Target, ribonuclease PH from Desulforudis audaxviator: MIRVDGRAPAQMRPVYITRHYNKYAEGSALIEVGDTRVICTASIDNRVPTFLKGAGKGWVTAEFGMLPRATGVRGIRESVKGHPGGRSLEIQRLIGRSLRAVVDLPALGERTVILDCDVIQADGGTRTAAITGGFVALVDAMQTLVTEGVTPRLPVLDYVAATSVGLFEGEAVLDLCFAEDSAAEVDFNVVMTGTGRFVEVQGTGEGTTFERADVDRLLDLAVVGIRSLVEQQRAVLGSLAEEIGKRRGNQNGAAGTGDQK

Starting design, a 76-residue minibinder: MRKITRKKTTEFDVYSEEELSEEIVKEILENFYKDQLKKVGYTAEVKPTLLEKEKKDGIWIYTFRVTLTKEKYVPD

Predicted complex (target, then binder):
């Protein structure tokens, strides 16, 4: 099957992550997935939400927005722009939940990491890109705590990344662009850790149902995409990549990459 | 040839510096989705329903539920 942009079914769009684009945030990253572009910043506040005061652990929260010119909505009214999505609160909670899943909250202490994810250009996969790029920004922000001697080690337990998979004309495809997502009969958003554990699986059939075997195919594709995204995260983090998960020991295996769990 | 018909419901936010009538925003959104679905070989009927209208930081935000009825002819 040839997709609208010439990709094979199991092919990710090109992915680029650029760190440190904003000198005022403790961490920042620009992530690009094909034509989708998201700016992620991570800031550290020395306070926690009221429900956590005195609990001896931290928090991670997210804001999510789209710039007015994030999509290519063209017409006679150039001041009118739009993006897919729906309610920002649901997306913010997904991002916060996904990133919190890999943070050692007790080790962070009574602090909050605040992610601000702003979509500059939307072509599908904005929330999954925000999670993937937001993780890089979060790691950079957490490193400032280590450098300042506030925490003895990076309070990050694992990598986390996200992608979409879907049934498009009966074929399982990885990383849907907007046109494909608009036409897909089944779509999933999948959030996974670097060690292959699931954080979130959101799947919906629109005007149809799907089988257990479809779920299995889609999740197998998601693993391919997540592995690729984690490799990109490791590459851009450089030496900092080796500090992730270090408190729980090295993830060394005796054999190839499939045995490193 | 046979016709494949699929229905999908989604949400879409429209941003404008000016307050626009609901009818104008619906037309913009209909044309946008028809163009997107045409890229993947579908003709579409697009039915937007306004869920919420608000003004935030000088920008009008229109939240729509969009029902897409998509059709494509494929070989037998």
């Amino acid at each position: 099957m040839i997709r609208v942009d010439g990709r094979a079914p199991a092919q990710m769009r090109p992915v680029y992550i650029t760190r440190h684009y904003n000198k005022y945030a403790e961490g920042s990253a620009l992530i690009e997935v094909g034509d989708t572009r998201v700016i992620c910043t991570a800031s550290i506040d020395n306070r926690v939400p009221t429900f956590l005061k005195g609990a001896g652990k931290g928090w991670v929260t997210a804001e999510f927005g789209m710039l007015p010119r994030a999509t290519g909505v063209r017409g006679i009214r150039e001041s009118v722009k739009g993006h897919p999505g729906g309610r920002s609160l649901e997306i913010q909670r997904l991002i916060g939940r996904s990133l919190r899943a890999v943070v050692d909250l007790p080790a962070l202490g009574e602090r909050t990491v605040i992610l601000d994810c702003d979509v500059i250009q939307a072509d599908g996969g904005t929330r999954t890109a925000a999670i993937t790029g937001g993780f890089v920004a979060l790691v950079d922000a957490m490193q400032t705590l280590v450098t300042e001697g506030v925490t003895p080690r990076l309070p990050v337990l694992d990598y986390v990344a996200a992608t979409s998979v879907g049934l498009f004309e009966g074929e399982a495809v990885l990383d849907l662009c907007f046109a494909e997502d608009s036409a897909a009969e089944v779509d999933f958003n999948v959030v996974m850790t670097g060690t292959g554990r699931f954080v979130e699986v959101q799947g919906t059939g629109e005007g149809t149902t799907f089988e257990r075997a479809d779920v299995d195919r889609l999740l197998d594709l998601a693993v391919v995409g997540i592995r690729s995204l984690v490799e990109q995260q490791r590459a851009v983090l450089g030496s900092l990549a080796e500090e992730i998960g270090k408190r729980r020991g090295n993830q060394n295996g005796a054999a190839g990459t499939g045995d490193q769990k | 040839m046979r016709k494949i018909t699929r229905k999908k419901t989604t949400e879409f936010d429209v941003y404008s510096e000016e307050e626009l009538s609901e009818e104008i925003v619906k037309e913009i959104l209909e044309n946008f989705y028809k163009d997107q679905l045409k890229k993947v070989g579908y003709t579409a009927e697009v039915k937007p329903t306004l869920l919420e209208k608000e003004k935030k930081d000088g920008i009008w935000i229109y939240t729509f539920r969009v029902t897409l009825t998509k059709e494509k002819y494929v070989p037998d």

The site has two main parts. The binder's first strand pairs with the target backbone from Lys81 to Gly85, while its helix lies against target Val80 and a patch formed by Phe178, Ala179, Ser182 and Ala183. All structures and binding outcomes here are computed predictions, not measurements. Each mutant is made from the incumbent, the best binder so far, and compared with it.

What does Y42F do in the loop after the binder's helix?

Result: Predicted affinity is about the same, and the starting design stays. Either ring rests on target Ala183, so the hydroxyl seems dispensable here.

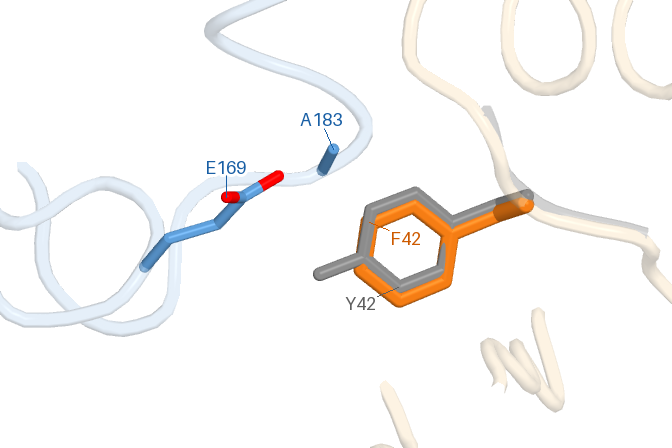
Y42F beside target Glu169 and Ala183, with the old side chain gray, the new one orange and target residues blue. Dashes in these pictures mark polar contacts in a single prediction; the text follows the consensus of the predictions, so the two can differ.

How does Q36R, in the helix, fare?

Result: The modelled interaction gets weaker. Binder Gln36 lies against target Phe178, where a longer, charged side chain may fit poorly, but the mutant cannot be placed reliably enough to tell.

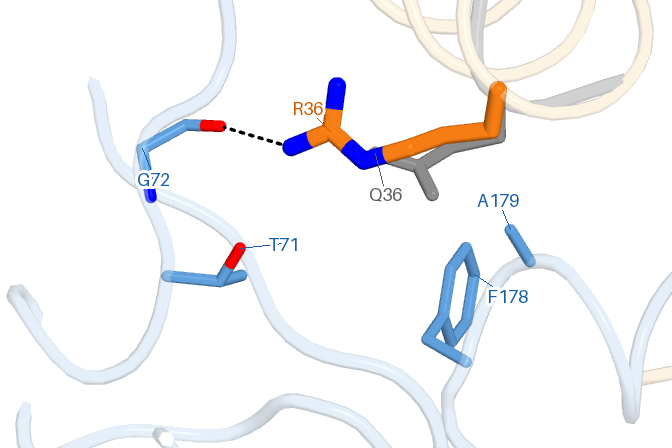
Q36R with target Thr71, Gly72, Phe178 and Ala179.

What follows from F12S, D13Y and S16Q in the first strand?

Result: Predicted affinity is lower, and the binding geometry is uncertain. Binder Phe12 covers target Gly82, His83 and Pro84, which a small serine could hardly do. That is a plausible cause, though the mutations are not separated.

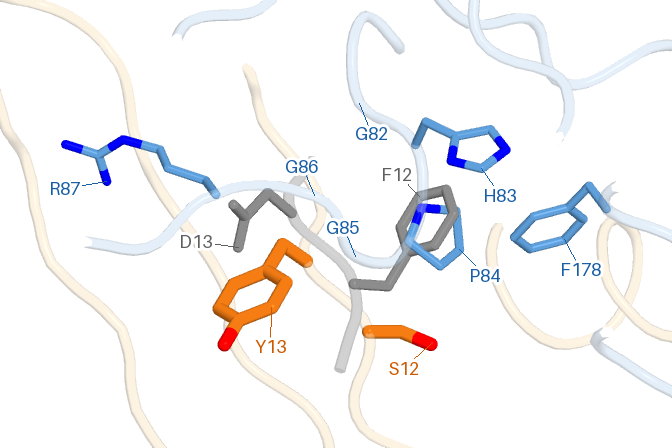
F12S and D13Y with target Gly82 through Arg87 and Phe178.

What happens with F32L in the helix?

Result: Predicted affinity is much higher, and this mutant becomes the incumbent. Leucine keeps the contact with target Phe178 and gives up Val73. Along the strand, binder Asp13 gains a hydrogen bond to target Ser88, while binder Val14 and Tyr15 meet target Val80 and Gly65, respectively. A smaller hydrophobic side chain may let the strand settle closer.

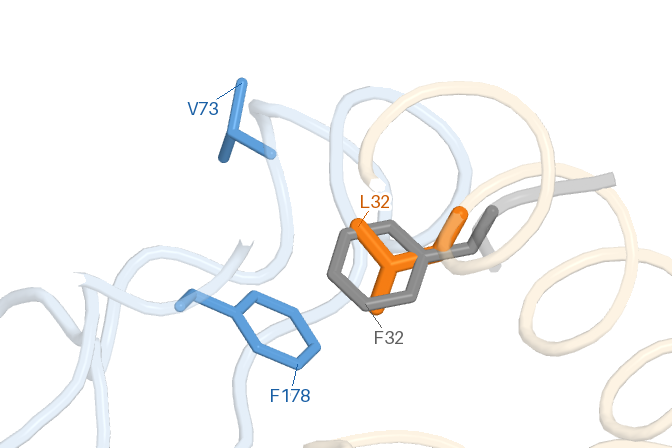
F32L with target Val73 and Phe178.

How do the loop mutations E17D and E18L combine with K72H in the third strand?

Result: The predicted effect is strongly negative. Binder Lys72 forms a salt bridge with target Glu169 that the shorter, mostly neutral histidine loses. The loop residues at most graze the target, and binder Asp13 and Tyr15 also lose contacts, so the cost may be shared.

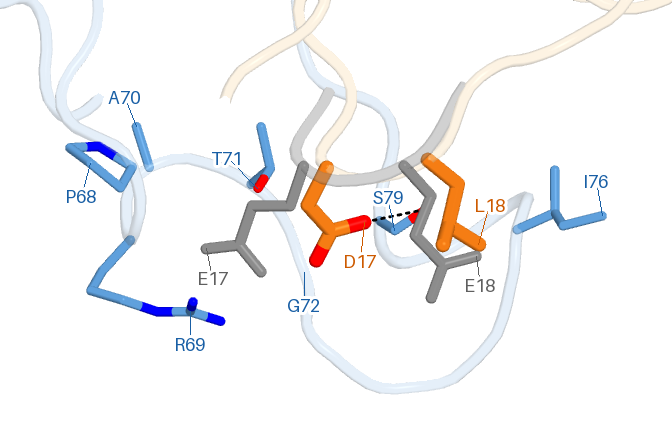
E17D and E18L with target Pro68 through Gly72, Ile76 and Ser79.

What about L37R in the helix?

Result: The modelled interaction gets much weaker, with no dependable placement of the binder. Its Leu37 sits against target Ser182 and Ala183, where arginine would probably bury a charge without a partner.

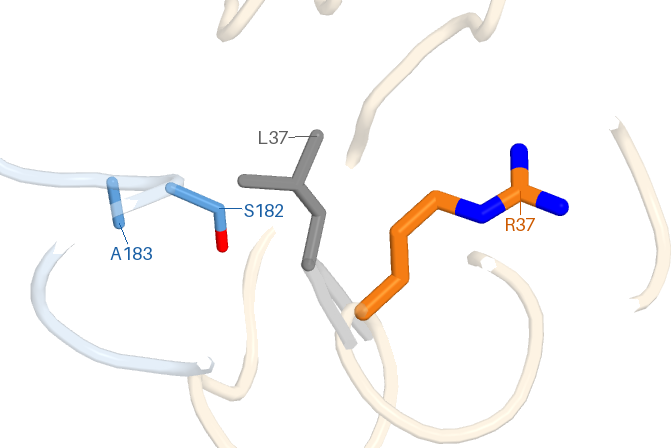
L37R with target Ser182 and Ala183.

What comes of pairing Y33D in the helix with K72R in the third strand?

Result: Predicted affinity is far lower, and no trustworthy bound arrangement emerges. Binder Tyr33 leans on target Phe178 and Ser182. Trading its ring for a small acid seems the likelier cause, since arginine at least preserves the charge facing target Glu169.

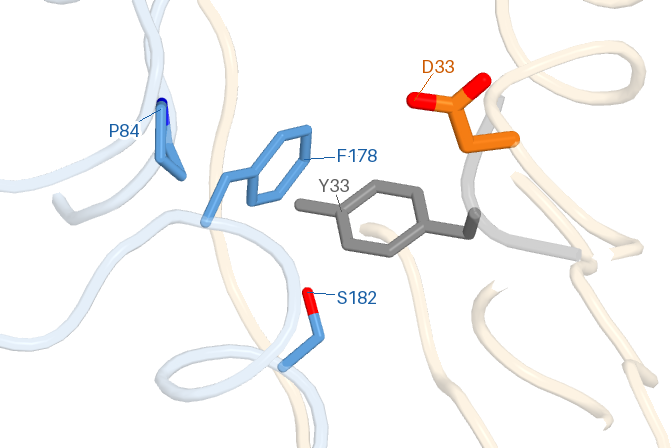
Y33D, superimposed on the incumbent's pose, with target Pro84, Phe178 and Ser182.

How does the binder respond to I28V in the helix and K70M in the third strand?

Result: The modelled interaction gets stronger, and both mutations are carried forward. Binder Val28 still touches target Val80 and adds Arg77. Binder Met70 gives up lysine's hydrogen bonds to the target backbone at Ser182 and Ala183 but stays against Ala183. Nonpolar contact may suffice there, though either mutation could supply the gain.

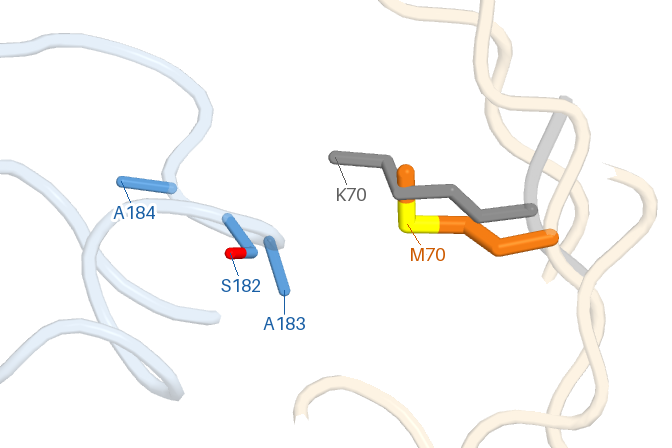
K70M with target Ser182, Ala183 and Ala184.

What do T69E and Y73F do in the third strand?

Result: The predicted effect is roughly neutral, and neither is kept. Neither position holds a lasting contact with the target before or after, which probably explains the tolerance.

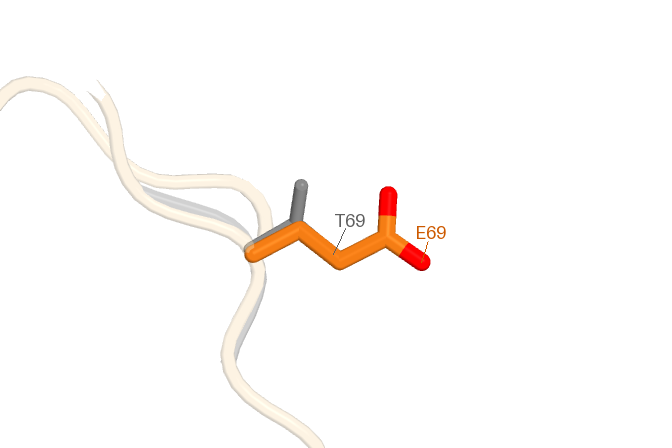
T69E, with no target residue near enough to draw.

What happens with S16T in the first strand, T67E in the third and D76N at the C-terminus?

Result: Predicted affinity is higher, and all three join the incumbent. Binder Thr16 now rests on target Val80, plausibly through its added methyl group, and binder Asp13 gains contact with target Gly86. The other two positions make no stable contact, so S16T is the likeliest contributor, though it is not tested alone.

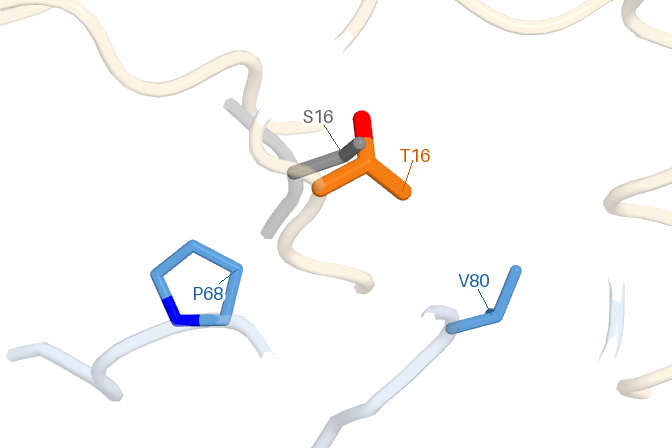
S16T with target Pro68 and Val80.

How do D13E and Y15E fare in the first strand?

Result: The predicted effect is negative. Both glutamates preserve the backbone pairing, but binder position 15 loses its packing against target Gly65, Met66 and His83, suggesting that the ring matters. Salt bridges from binder Glu27 to target Arg77 and from binder Lys56 to target Glu63 also disappear.

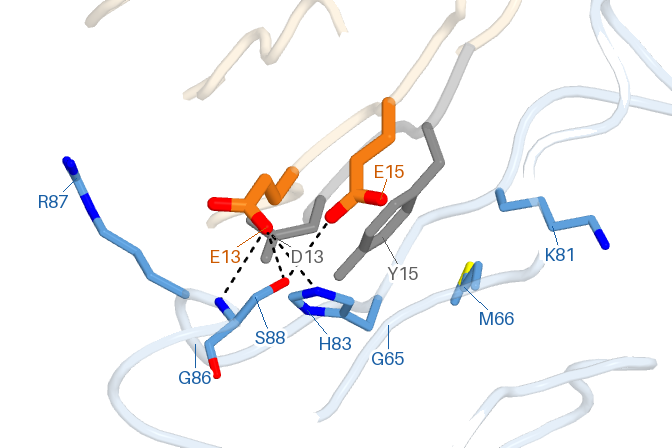
D13E and Y15E with target Gly65, Met66, Lys81, His83 and Ser88.

What if the helix takes I24Y, Y33W and L37Y?

Result: Predicted affinity is much lower, and the mutant has no reliable pose. Binder Ile24 fits against target Ile76, while binder Tyr33 and Leu37 together cover target Phe178, Ser182 and Ala183. Enlarging all three may overcrowd this face.

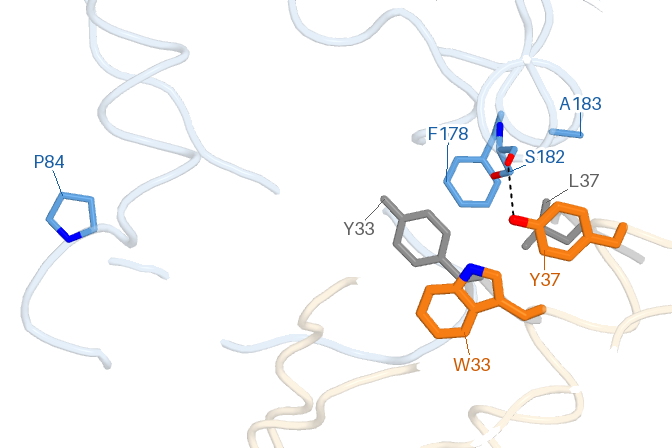
Y33W and L37Y with target Pro84, Phe178, Ser182 and Ala183.

What is the effect of K8H and V14K in the first strand, with E18R in the following loop?

Result: The modelled interaction gets far weaker. Binder Lys8 loses its hydrogen bonds to the target backbone at Asp181 and Ala184, and binder Glu18 its bond to target Thr71. The binder also shifts, breaking the pairing of its Glu11 with target Gly85 and loosening its Phe12. No single mutation can be blamed.

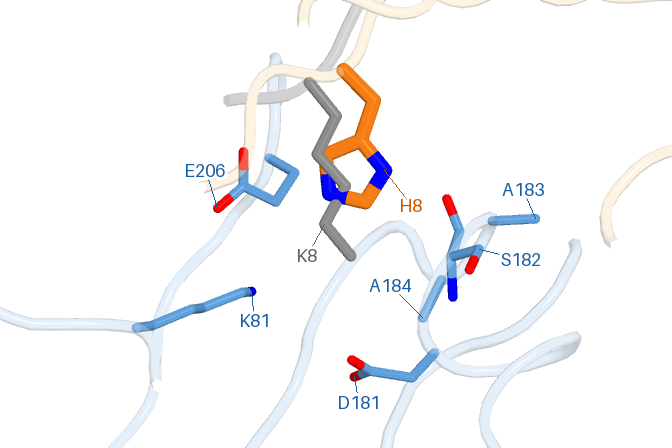
K8H with target Lys81, Asp181 through Ala184 and Glu206.

And V14D alone, in the first strand?

Result: Predicted affinity is far lower. Binder Val14 only brushes target Val80, Lys81 and Gly82, so its direct contacts explain little. With aspartate the binder shifts, and its Arg6, Thr9 and Phe12 lose contacts. Valine favors strand structure and may hold this segment in place, which also fits the shift in the mutant containing V14K.

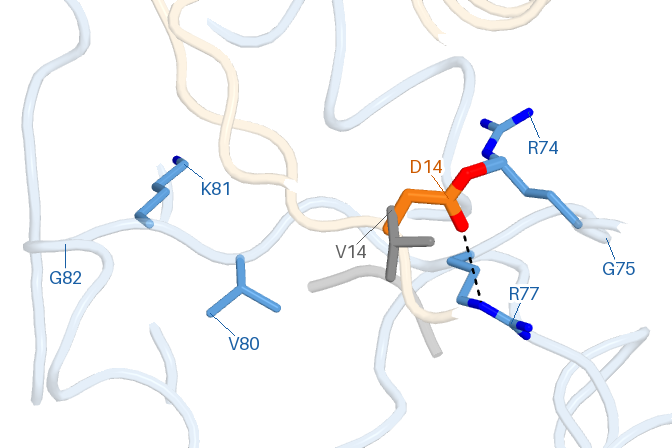
V14D with target Arg77, Val80, Lys81 and Gly82.

What does the neighboring mutation D13Q do?

Result: The modelled interaction is essentially unchanged, and the incumbent stays. Glutamine keeps the backbone pairing with target His83, loses the hydrogen bonds to Ser88 and adds contact with Arg87. Those bonds seem dispensable or replaceable.

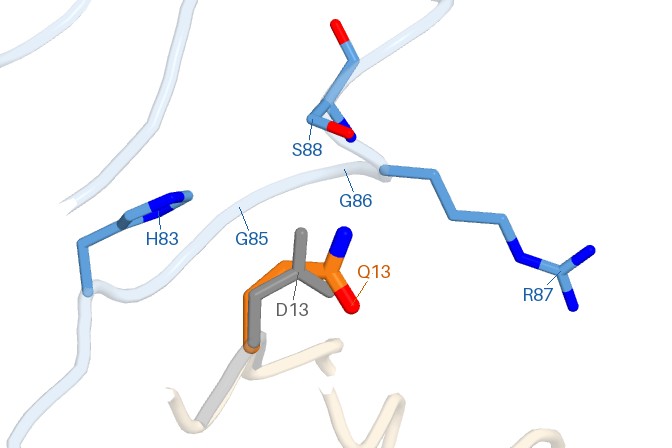
D13Q with target His83 and Gly85 through Ser88.

How do K8R, K56G and L68I, one in each strand, act together?

Result: Their predicted effect is strongly negative. Binder Arg8 retains the bonds to the target backbone and even adds salt bridges to target Asp181 and Asp187. However, K56G removes the bridge to target Glu63, L68I drops a glancing contact with target Ser182, and binder Asp13 and Glu27 lose contacts. Flexible glycine may loosen the sheet, though the cause is not isolated.

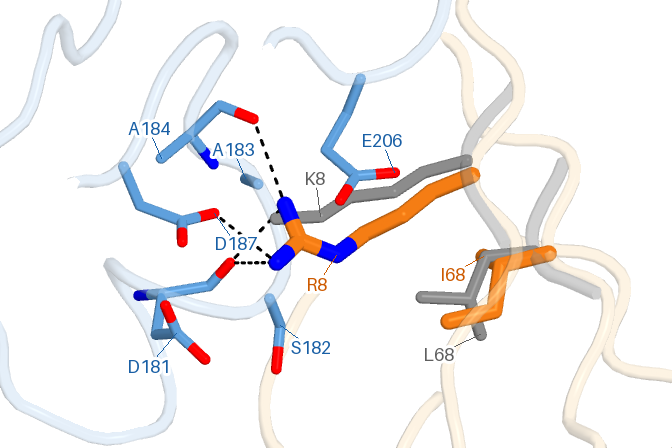
K8R and L68I with target Asp181 through Ala184, Asp187 and Glu206.

What about D13R in the first strand, with E27D and L32Y in the helix?

Result: Predicted affinity is lower. Binder Arg13 still pairs with target His83, but the shorter Asp27 no longer reaches target Arg77. Binder Tyr32 touches target Val80 and Phe178, yet restores a ring where leucine outperformed phenylalanine. Either helix mutation could account for the decline.

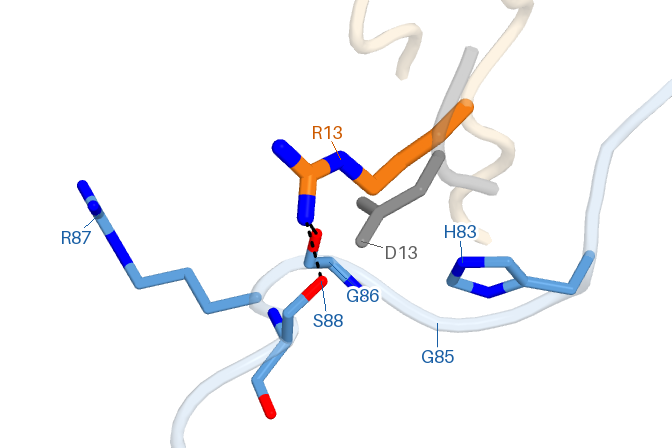
D13R with target His83 and Gly85 through Ser88.

What happens with K8A in the first strand, E17A in the loop and K39Q in the helix?

Result: The modelled interaction gets much weaker. Binder Ala8 still touches target Glu206, but its methyl group cannot bond to the target backbone at Asp181 and Ala184. E17A gives up packing against target Pro68, K39Q loosens contact with target Ala179, and binder Tyr42 loses a hydrogen bond to target Glu169. These losses may add up.

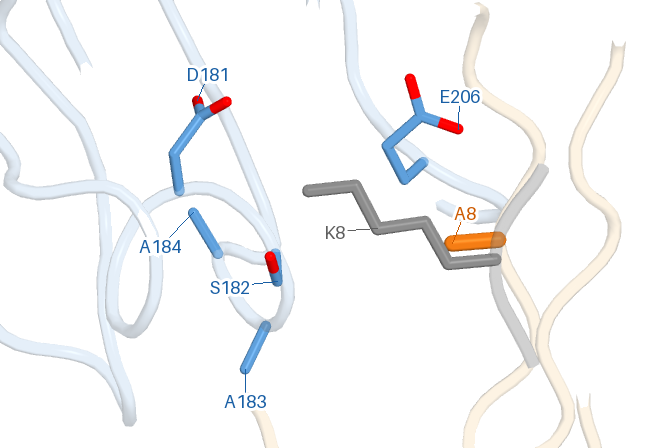
K8A with target Asp181 through Ala184 and Glu206.

The best design carries I28V, F32L, K70M, S16T, T67E and D76N, and its predicted affinity is much higher than the start's: MRKITRKKTTEFDVYTEEELSEEIVKEVLENLYKDQLKKVGYTAEVKPTLLEKEKKDGIWIYTFRVELTMEKYVPN

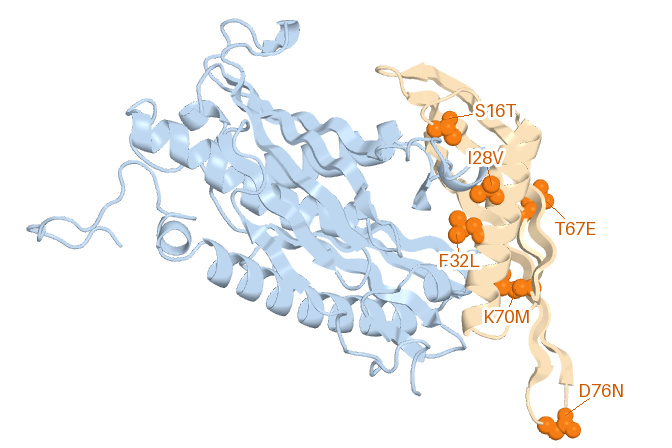
The final complex, with the target pale blue, the binder pale orange and side chains that differ from the start as orange spheres.

The predictions favor a binder whose first strand pairs with target Lys81, His83 and Gly85. On that strand, they support rings at 12 and 15, valine at 14 and probably threonine at 16, while position 13 accepts aspartate or glutamine. Binder Lys8 appears worth keeping for its bonds to the target backbone, although it is only ever replaced alongside other mutations.

On the binder's helix, they favor a moderately sized, largely nonpolar face: Val28 toward target Val80, and Leu32, Tyr33, Gln36 and Leu37 over the target patch from Phe178 to Ala183. Leucine at 32 is the clearest single gain. Binder Met70 suits the edge of that patch, and binder Glu27, Lys56 and Lys72 complement target Arg77, Glu63 and Glu169.

The predictions argue against aspartate at binder position 14 and arginine at 36 or 37. Less directly, they disfavor bulkier rings on the helix face, removing the rings at 12, 15 or 33, and shortening the side chains that form the outer salt bridges.